The target was the C1q domain of human Cerebellin-4: AANSKVAFSAVRSTNHEPSEMSNKTRIIYFDQILVNVGNFFTLESVFVAPRKGIYSFSFHVIKVYQSQTIQVNLMLNGKPVISAFAGDKDVTREAATNGVLLYLDKEDKVYLKLEKGNLVGGWQYSTFSGFLVFPL

The starting nanobody, numbered sequentially rather than by an antibody scheme, was: QLQLVETGGGLVKPGGSLRLSCVVSGFTVGRGYMAWVRQAPGKELEWVSDIFQFVNDTYYADSVKGRFTISTDNAKNTLYLQMSSLKPEDTAVYYCARENLDLGDEYDYWGQGTQVTVSS

Predicted starting complex, target first:
Amino acid sequence: AANSKVAFSAVRSTNHEPSEMSNKTRIIYFDQILVNVGNFFTLESVFVAPRKGIYSFSFHVIKVYQSQTIQVNLMLNGKPVISAFAGDKDVTREAATNGVLLYLDKEDKVYLKLEKGNLVGGWQYSTFSGFLVFPL
Amino acid sequence: QLQLVETGGGLVKPGGSLRLSCVVSGFTVGRGYMAWVRQAPGKELEWVSDIFQFVNDTYYADSVKGRFTISTDNAKNTLYLQMSSLKPEDTAVYYCARENLDLGDEYDYWGQGTQVTVSS
């Protein structure tokens, strides 16, 4: 049917400094879209499933700033389902990365949150992607 | 031509209640983080609460948890802050603001503010 082709691949390519005013968990925004078949990855960086099925998701979020740990959660309808961590005590870049298959219903929302810590000093090419493996 | 307009401020006694409104135009209030931020006389800006209605995500500063409730009405494209059990330290100008969708953690549009005064 019309919703049988579902795939997205998004990149965060902009640098930013976190605001001192906001020190809580936030959705990770992706400003560059490489693939968005069906347009189910929204401007707010939330994937909205168009149909029931099994979906594959993967993410790679690049940490730039030293002495901080980041935790990235993949969220399903406001609840974390998997996490990835990155942290060190020097100025090297690291990736918080993980992947999963999920059973989703129509209108289920999947997105990434930076749970604790900040993305500081800018970074490029963090990614979030997903696709429909098959409908159910 | 994004606009945010706050109303509902005023003078209230300690223990009282007020509801602030922020009417939004140029974007959908439930699609992105919308925030209430306040500034007491002689103090720096202080984040109070925010909401991203589309994903049912809400947060409160520790100083207002249990007393303030943030909400949206998408039909009226309006953000609300219901304040109860008000204290003199809640006295401030209250602003509504929209989070920048490219950067996150920063606000790119602000209202003019509405004064809340809590005094005996």

All structures and outcomes described here were computed predictions, unverified by experiment.

## Mutant 1: D50T, F54E, Y59I

Together, D50T, F54E and Y59I were a predicted setback from the starting design. Binder D50 had formed salt bridges with target K24 and R26, F54 had rested against target V46, V48 and K109, and Y59 had hydrogen-bonded to target T25 and K113. The mutant could not be placed reliably, so its contacts were unknown and no single swap could be blamed.

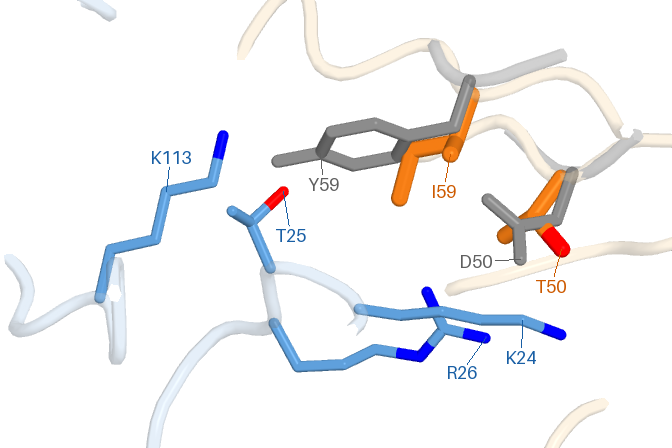
Y59I and D50T, with old side chains in gray, new ones in orange, and target K24, T25, R26 and K113 in blue. These views use one predicted model apiece and draw its polar contacts as dashes; only those that persist from model to model count as bonds in the text.

## Mutant 2: D102A, D105G

Under D102A and D105G, both in CDR3, predicted affinity went up. Binder A102 kept the backbone hydrogen bond to target R12 and added packing against target Y29. Position 105 exchanged a salt bridge with target R26 for a backbone hydrogen bond to target S19. A methyl group plausibly suited the tyrosine ring better than a carboxylate, although neither swap was isolated. This mutant became the incumbent, the design to beat.

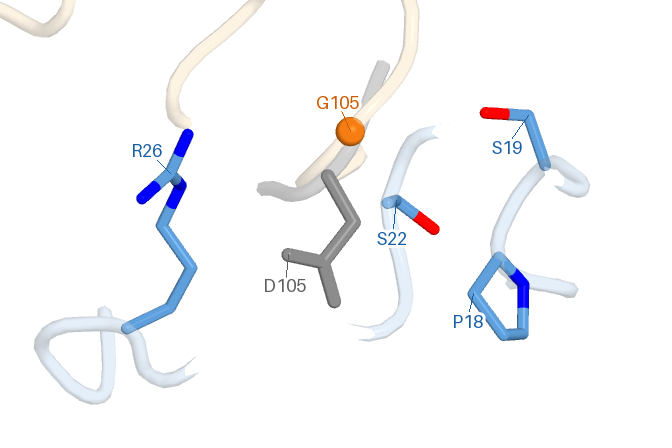
D105G beside target P18, S19, S22 and R26.

## Mutant 3: R31H, E99Y, L103Y

Incorporating R31H, E99Y and L103Y sharply reduced modelled affinity. In CDR1, H31 only grazed target E44, with which arginine had formed a salt bridge. In CDR3, Y99 gave up the bridge to target R26 for contacts with M21, S22 and T25, while Y103 found no steady partner. Binder D50 also lost target K24, suggesting that the new contacts could not repay the broken charge pairs.

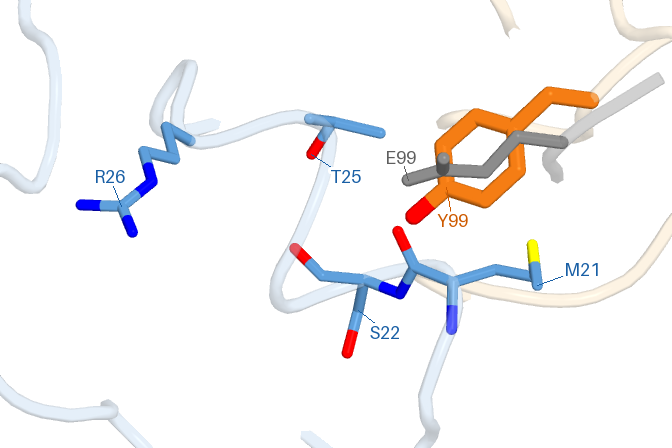
E99Y with target M21, S22, T25 and R26.

## Mutant 4: E99W

E99W alone was a setback in the prediction. The tryptophan lay against target E20 and M21 instead of pairing with R26. The binder shifted, and its W47 and D50 both lost target K24. Position 99 appeared to need an acid facing this basic patch more than a large aromatic surface.

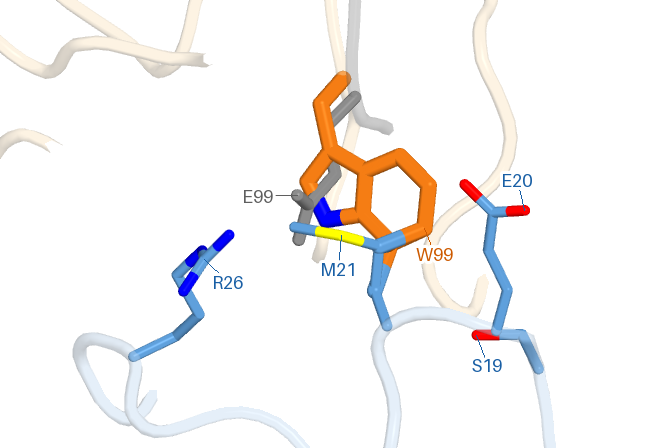
E99W near target S19, E20, M21 and R26.

## Mutant 5: D50Y, V55Y

With D50Y and V55Y in CDR2, computed affinity fell steeply. The first removed the charge that paired with target K24 and R26; the second put a large ring where valine had fitted against target I27, V46 and Y111. Lost attraction or crowding could have been responsible, but no trustworthy binding arrangement emerged to distinguish them.

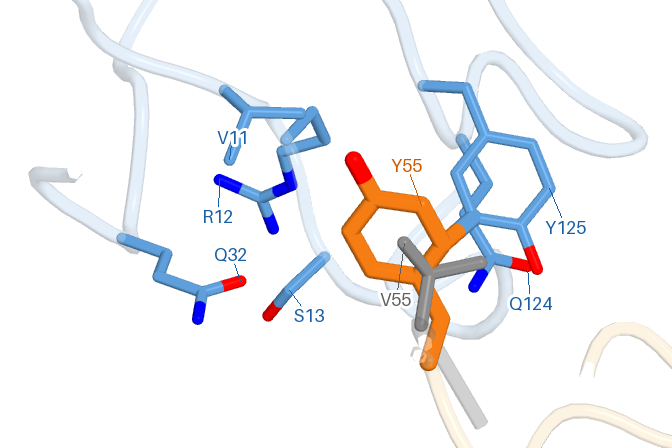
V55Y, with the old binder laid onto the new pose, near target V11, R12, S13, Q32, Q124 and Y125.

## Mutant 6: Y59D

Introducing Y59D lowered predicted affinity. The CDR2 tyrosine had hydrogen-bonded to target T25, whereas aspartate scarcely reached K24 or T25. Binder Y33 and V55 also lost contacts with target I27, although CDR3 gained hydrogen bonds. Aspartate was presumably too short to profit from the nearby positive charge.

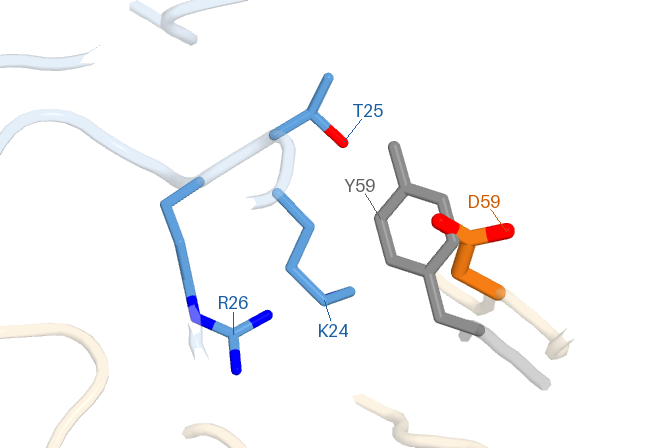
Y59D beside target K24, T25 and R26.

## Mutant 7: E99D, A102I

The pair E99D and A102I was computed to be a step backward. Binder D99 retained the salt bridge with target R26 but no longer packed against it, while I102 made the same contacts as alanine. Binder R31 also lost its packing on target E44. Either the shorter acid or the bulkier, branched residue could have cost the design.

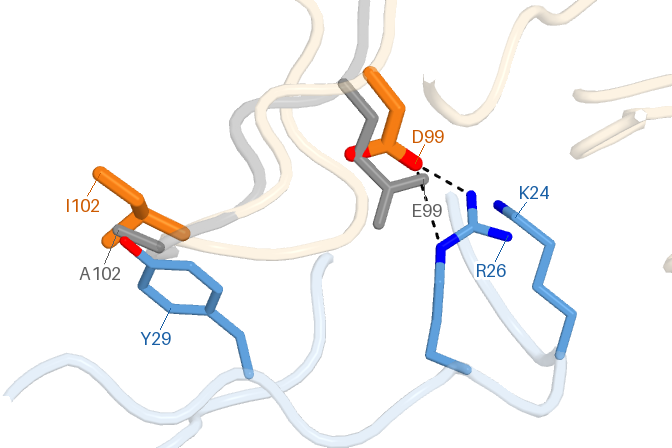
A102I and E99D with target K24, R26 and Y29.

## Mutant 8: G30S, L103N, G104P

Under G30S, L103N and G104P, expected affinity rose. Binder positions 103 and 104 had only brushed target H16; now both packed against it, and P104 added a backbone hydrogen bond to H16 and packing on target R26. Proline restricts the backbone and may have held CDR3 in a suitable shape. S30, in CDR1, made no lasting contact. All three swaps passed into the new incumbent.

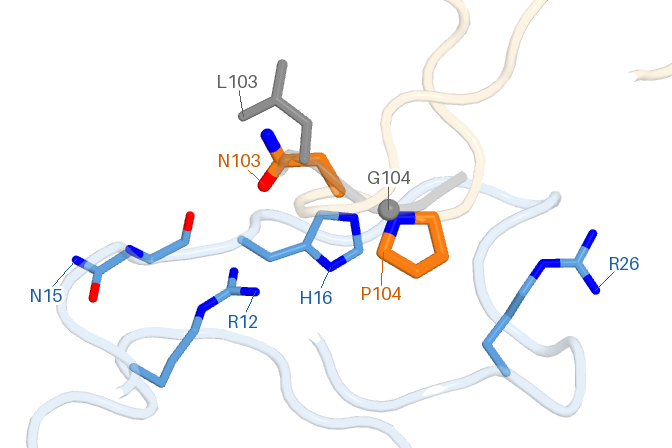
G104P and L103N near target R12, N15, H16 and R26.

## Mutant 9: N103A, P104G

Incorporating N103A and P104G reduced modelled affinity. Both smaller residues merely skimmed the target, giving up the packing on its H16 and R26 and the hydrogen bond to H16. This suggested that the CDR3 hold on H16 mattered, without separating the two positions.

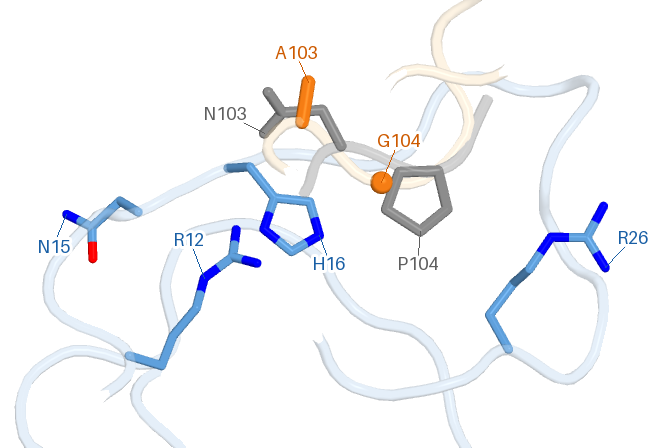
P104G and N103A near target R12, N15, H16 and R26.

## Mutant 10: N103S, G105D

N103S with G105D was predicted to be a wash, and the incumbent stayed. Serine largely let go of target H16, but aspartate gained a salt bridge with target K24, a hydrogen bond to the S22 backbone and packing on M21. Binder W47 and Y107 meanwhile lost M21. The gains and losses may have cancelled.

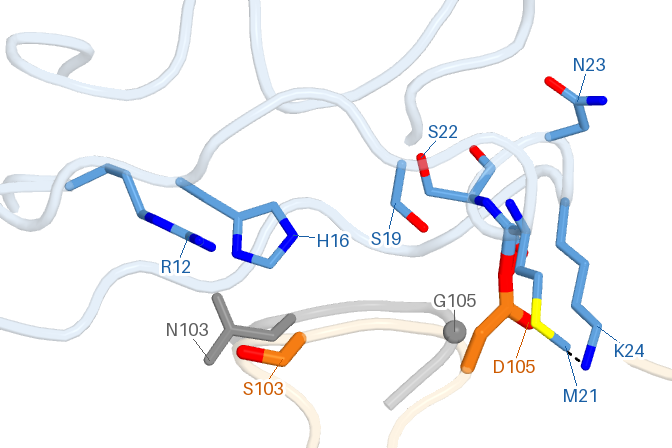
G105D and N103S with target H16, M21, S22 and K24.

## Mutant 11: Q53E, A102P, N103L

Under Q53E, A102P and N103L, predicted affinity probably went down. Binder position 53 remained without a steady partner, P102 preserved the contacts with target R12 and Y29, and L103 still lay against target H16. Elsewhere, binder P104 gained target L119 and W47 lost target M21. These contacts offered no clear explanation.

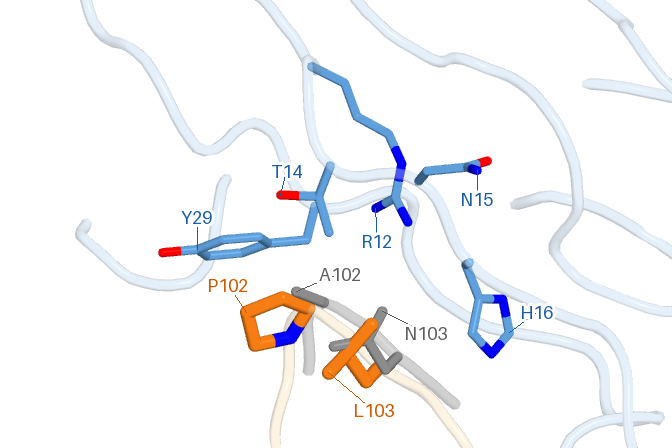
A102P and N103L beside target R12, H16 and Y29.

## Mutant 12: P104G

Introducing P104G by itself weakened computed binding. Glycine lost the hydrogen bond to target H16 and the packing on H16 and R26. Because binder N103 was retained, this mutant isolated the value of the proline, whose ring likely supplied both contact surface and rigidity.

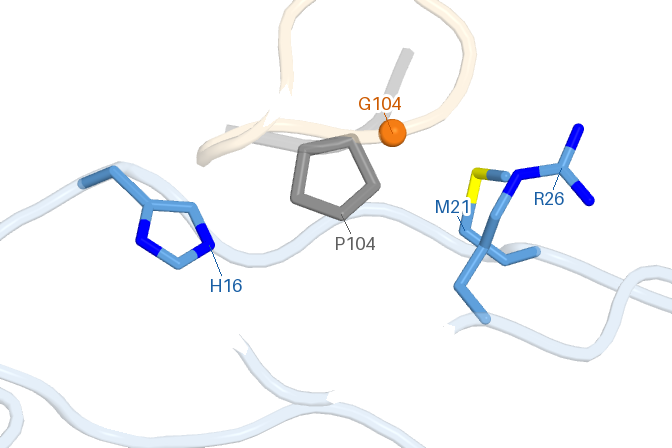
P104G with target H16, M21 and R26.

## Mutant 13: F54Y, A102F, N103Y

F54Y, A102F and N103Y amounted to a large predicted setback. Binder Y54 kept the packing on target V46 and K109, and F102 added target D31 to its contacts. However, Y103 left target H16, and binder L101 lost target E44. Two adjacent aromatic rings may have displaced CDR3, though a cost from the new hydroxyl at 54 could not be excluded.

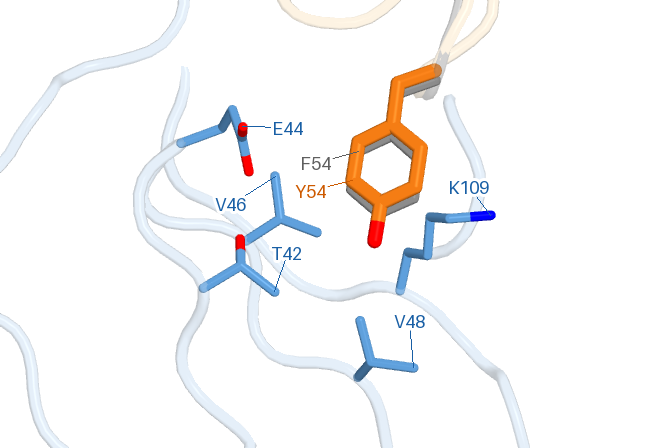
F54Y among target T42, E44, V46, V48 and K109.

## Mutant 14: V55I

With V55I, modelled affinity went up slightly. Isoleucine stayed against target V46 and Y111 but lost I27, on which binder Y33 now packed. One extra carbon may have filled this hydrophobic site a little better, although the contacts showed no obvious net gain. The swap was carried into the incumbent.

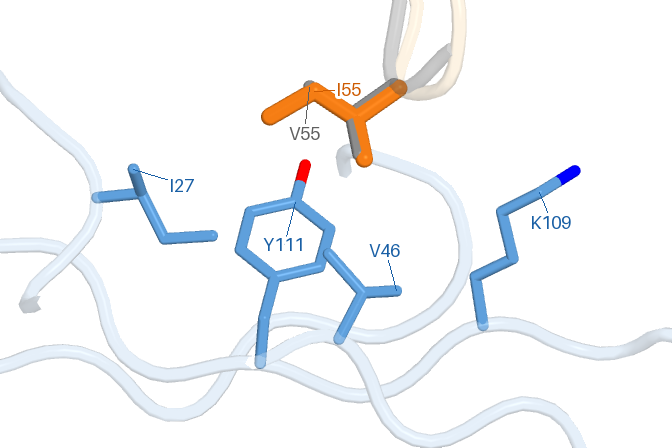
V55I beside target I27, V46, K109 and Y111.

## Mutant 15: F52Y, A102T, Y107W

Incorporating F52Y, A102T and Y107W greatly reduced predicted affinity. Binder Y52 gained a hydrogen bond to the backbone of target E44, but T102 lost target Y29, and W107 gave up tyrosine's packing on target M21 and hydrogen bond to K24. Salt bridges from binder R31 to target E44 and binder D50 to target K24 also disappeared. These widespread losses apparently outweighed the gains.

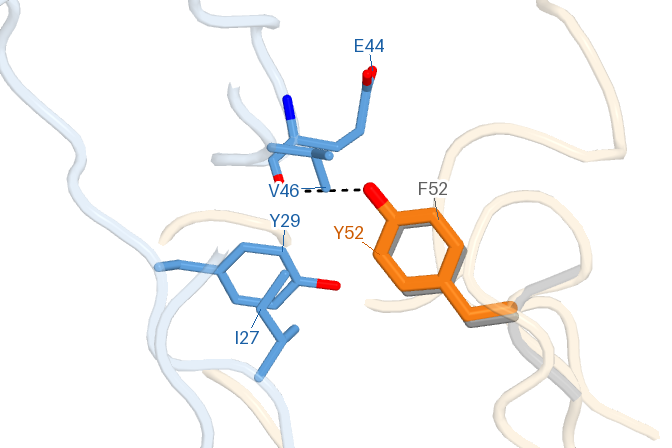
F52Y with target I27, Y29, E44 and V46.

## Mutant 16: F54M, D57A

F54M with D57A was a severe setback in the prediction. A flexible chain replaced the CDR2 ring that had covered target V46, V48 and K109, and alanine removed the acid paired with target K113. Either loss could have mattered, but the mutant's position on the target was too uncertain to interpret.

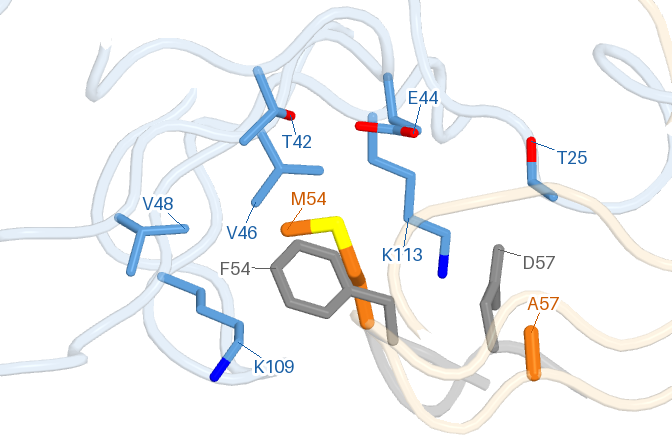
F54M and D57A near target V46, V48, K109 and K113.

## What the predictions favored

Mutant 14 was the best design overall, predicted to be far better than the start and modelled with a confident interface. It carried G30S, V55I, D102A, L103N, G104P and D105G.

Its sequence was: QLQLVETGGGLVKPGGSLRLSCVVSGFTVSRGYMAWVRQAPGKELEWVSDIFQFINDTYYADSVKGRFTISTDNAKNTLYLQMSSLKPEDTAVYYCARENLANPGEYDYWGQGTQVTVSS

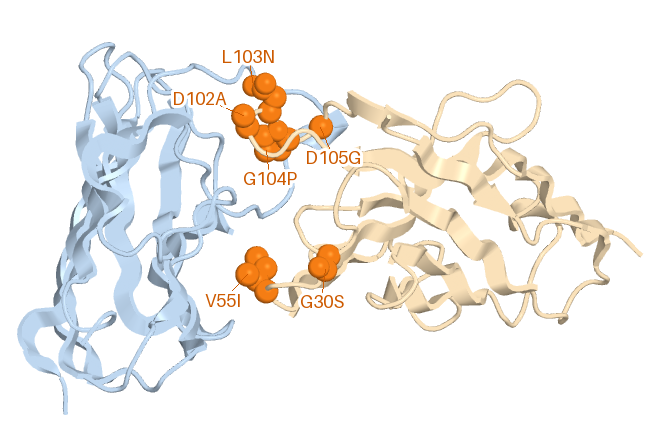
The whole final complex, with the target in pale blue, the binder in pale orange and side chains that differ from the start as orange spheres.

The predictions favored a binder that matched the target's charges: D50 and E99 against target K24 and R26, D57 against target K113, and R31 against target E44. Beside these pairs, they favored hydrophobic CDR2 side chains, with F52, F54 and I55 covering target I27, V46, V48 and Y111. Binder tyrosines 33, 59 and 107 combined packing with hydrogen bonds, and framework W47 rested on target K24. In CDR3, the preferred arrangement was a small A102 against target Y29, its backbone bonded to target R12, followed by N103 and a rigid P104 against target H16.

Single swaps supported E99, Y59, P104 and, modestly, I55; the other preferences rested on combined swaps or contacts alone. The predictions argued against an aromatic residue at 99, a short acid at 59 and glycine at 104. Less directly, they disfavored removing the acids at 50 and 57, replacing F54, or enlarging A102.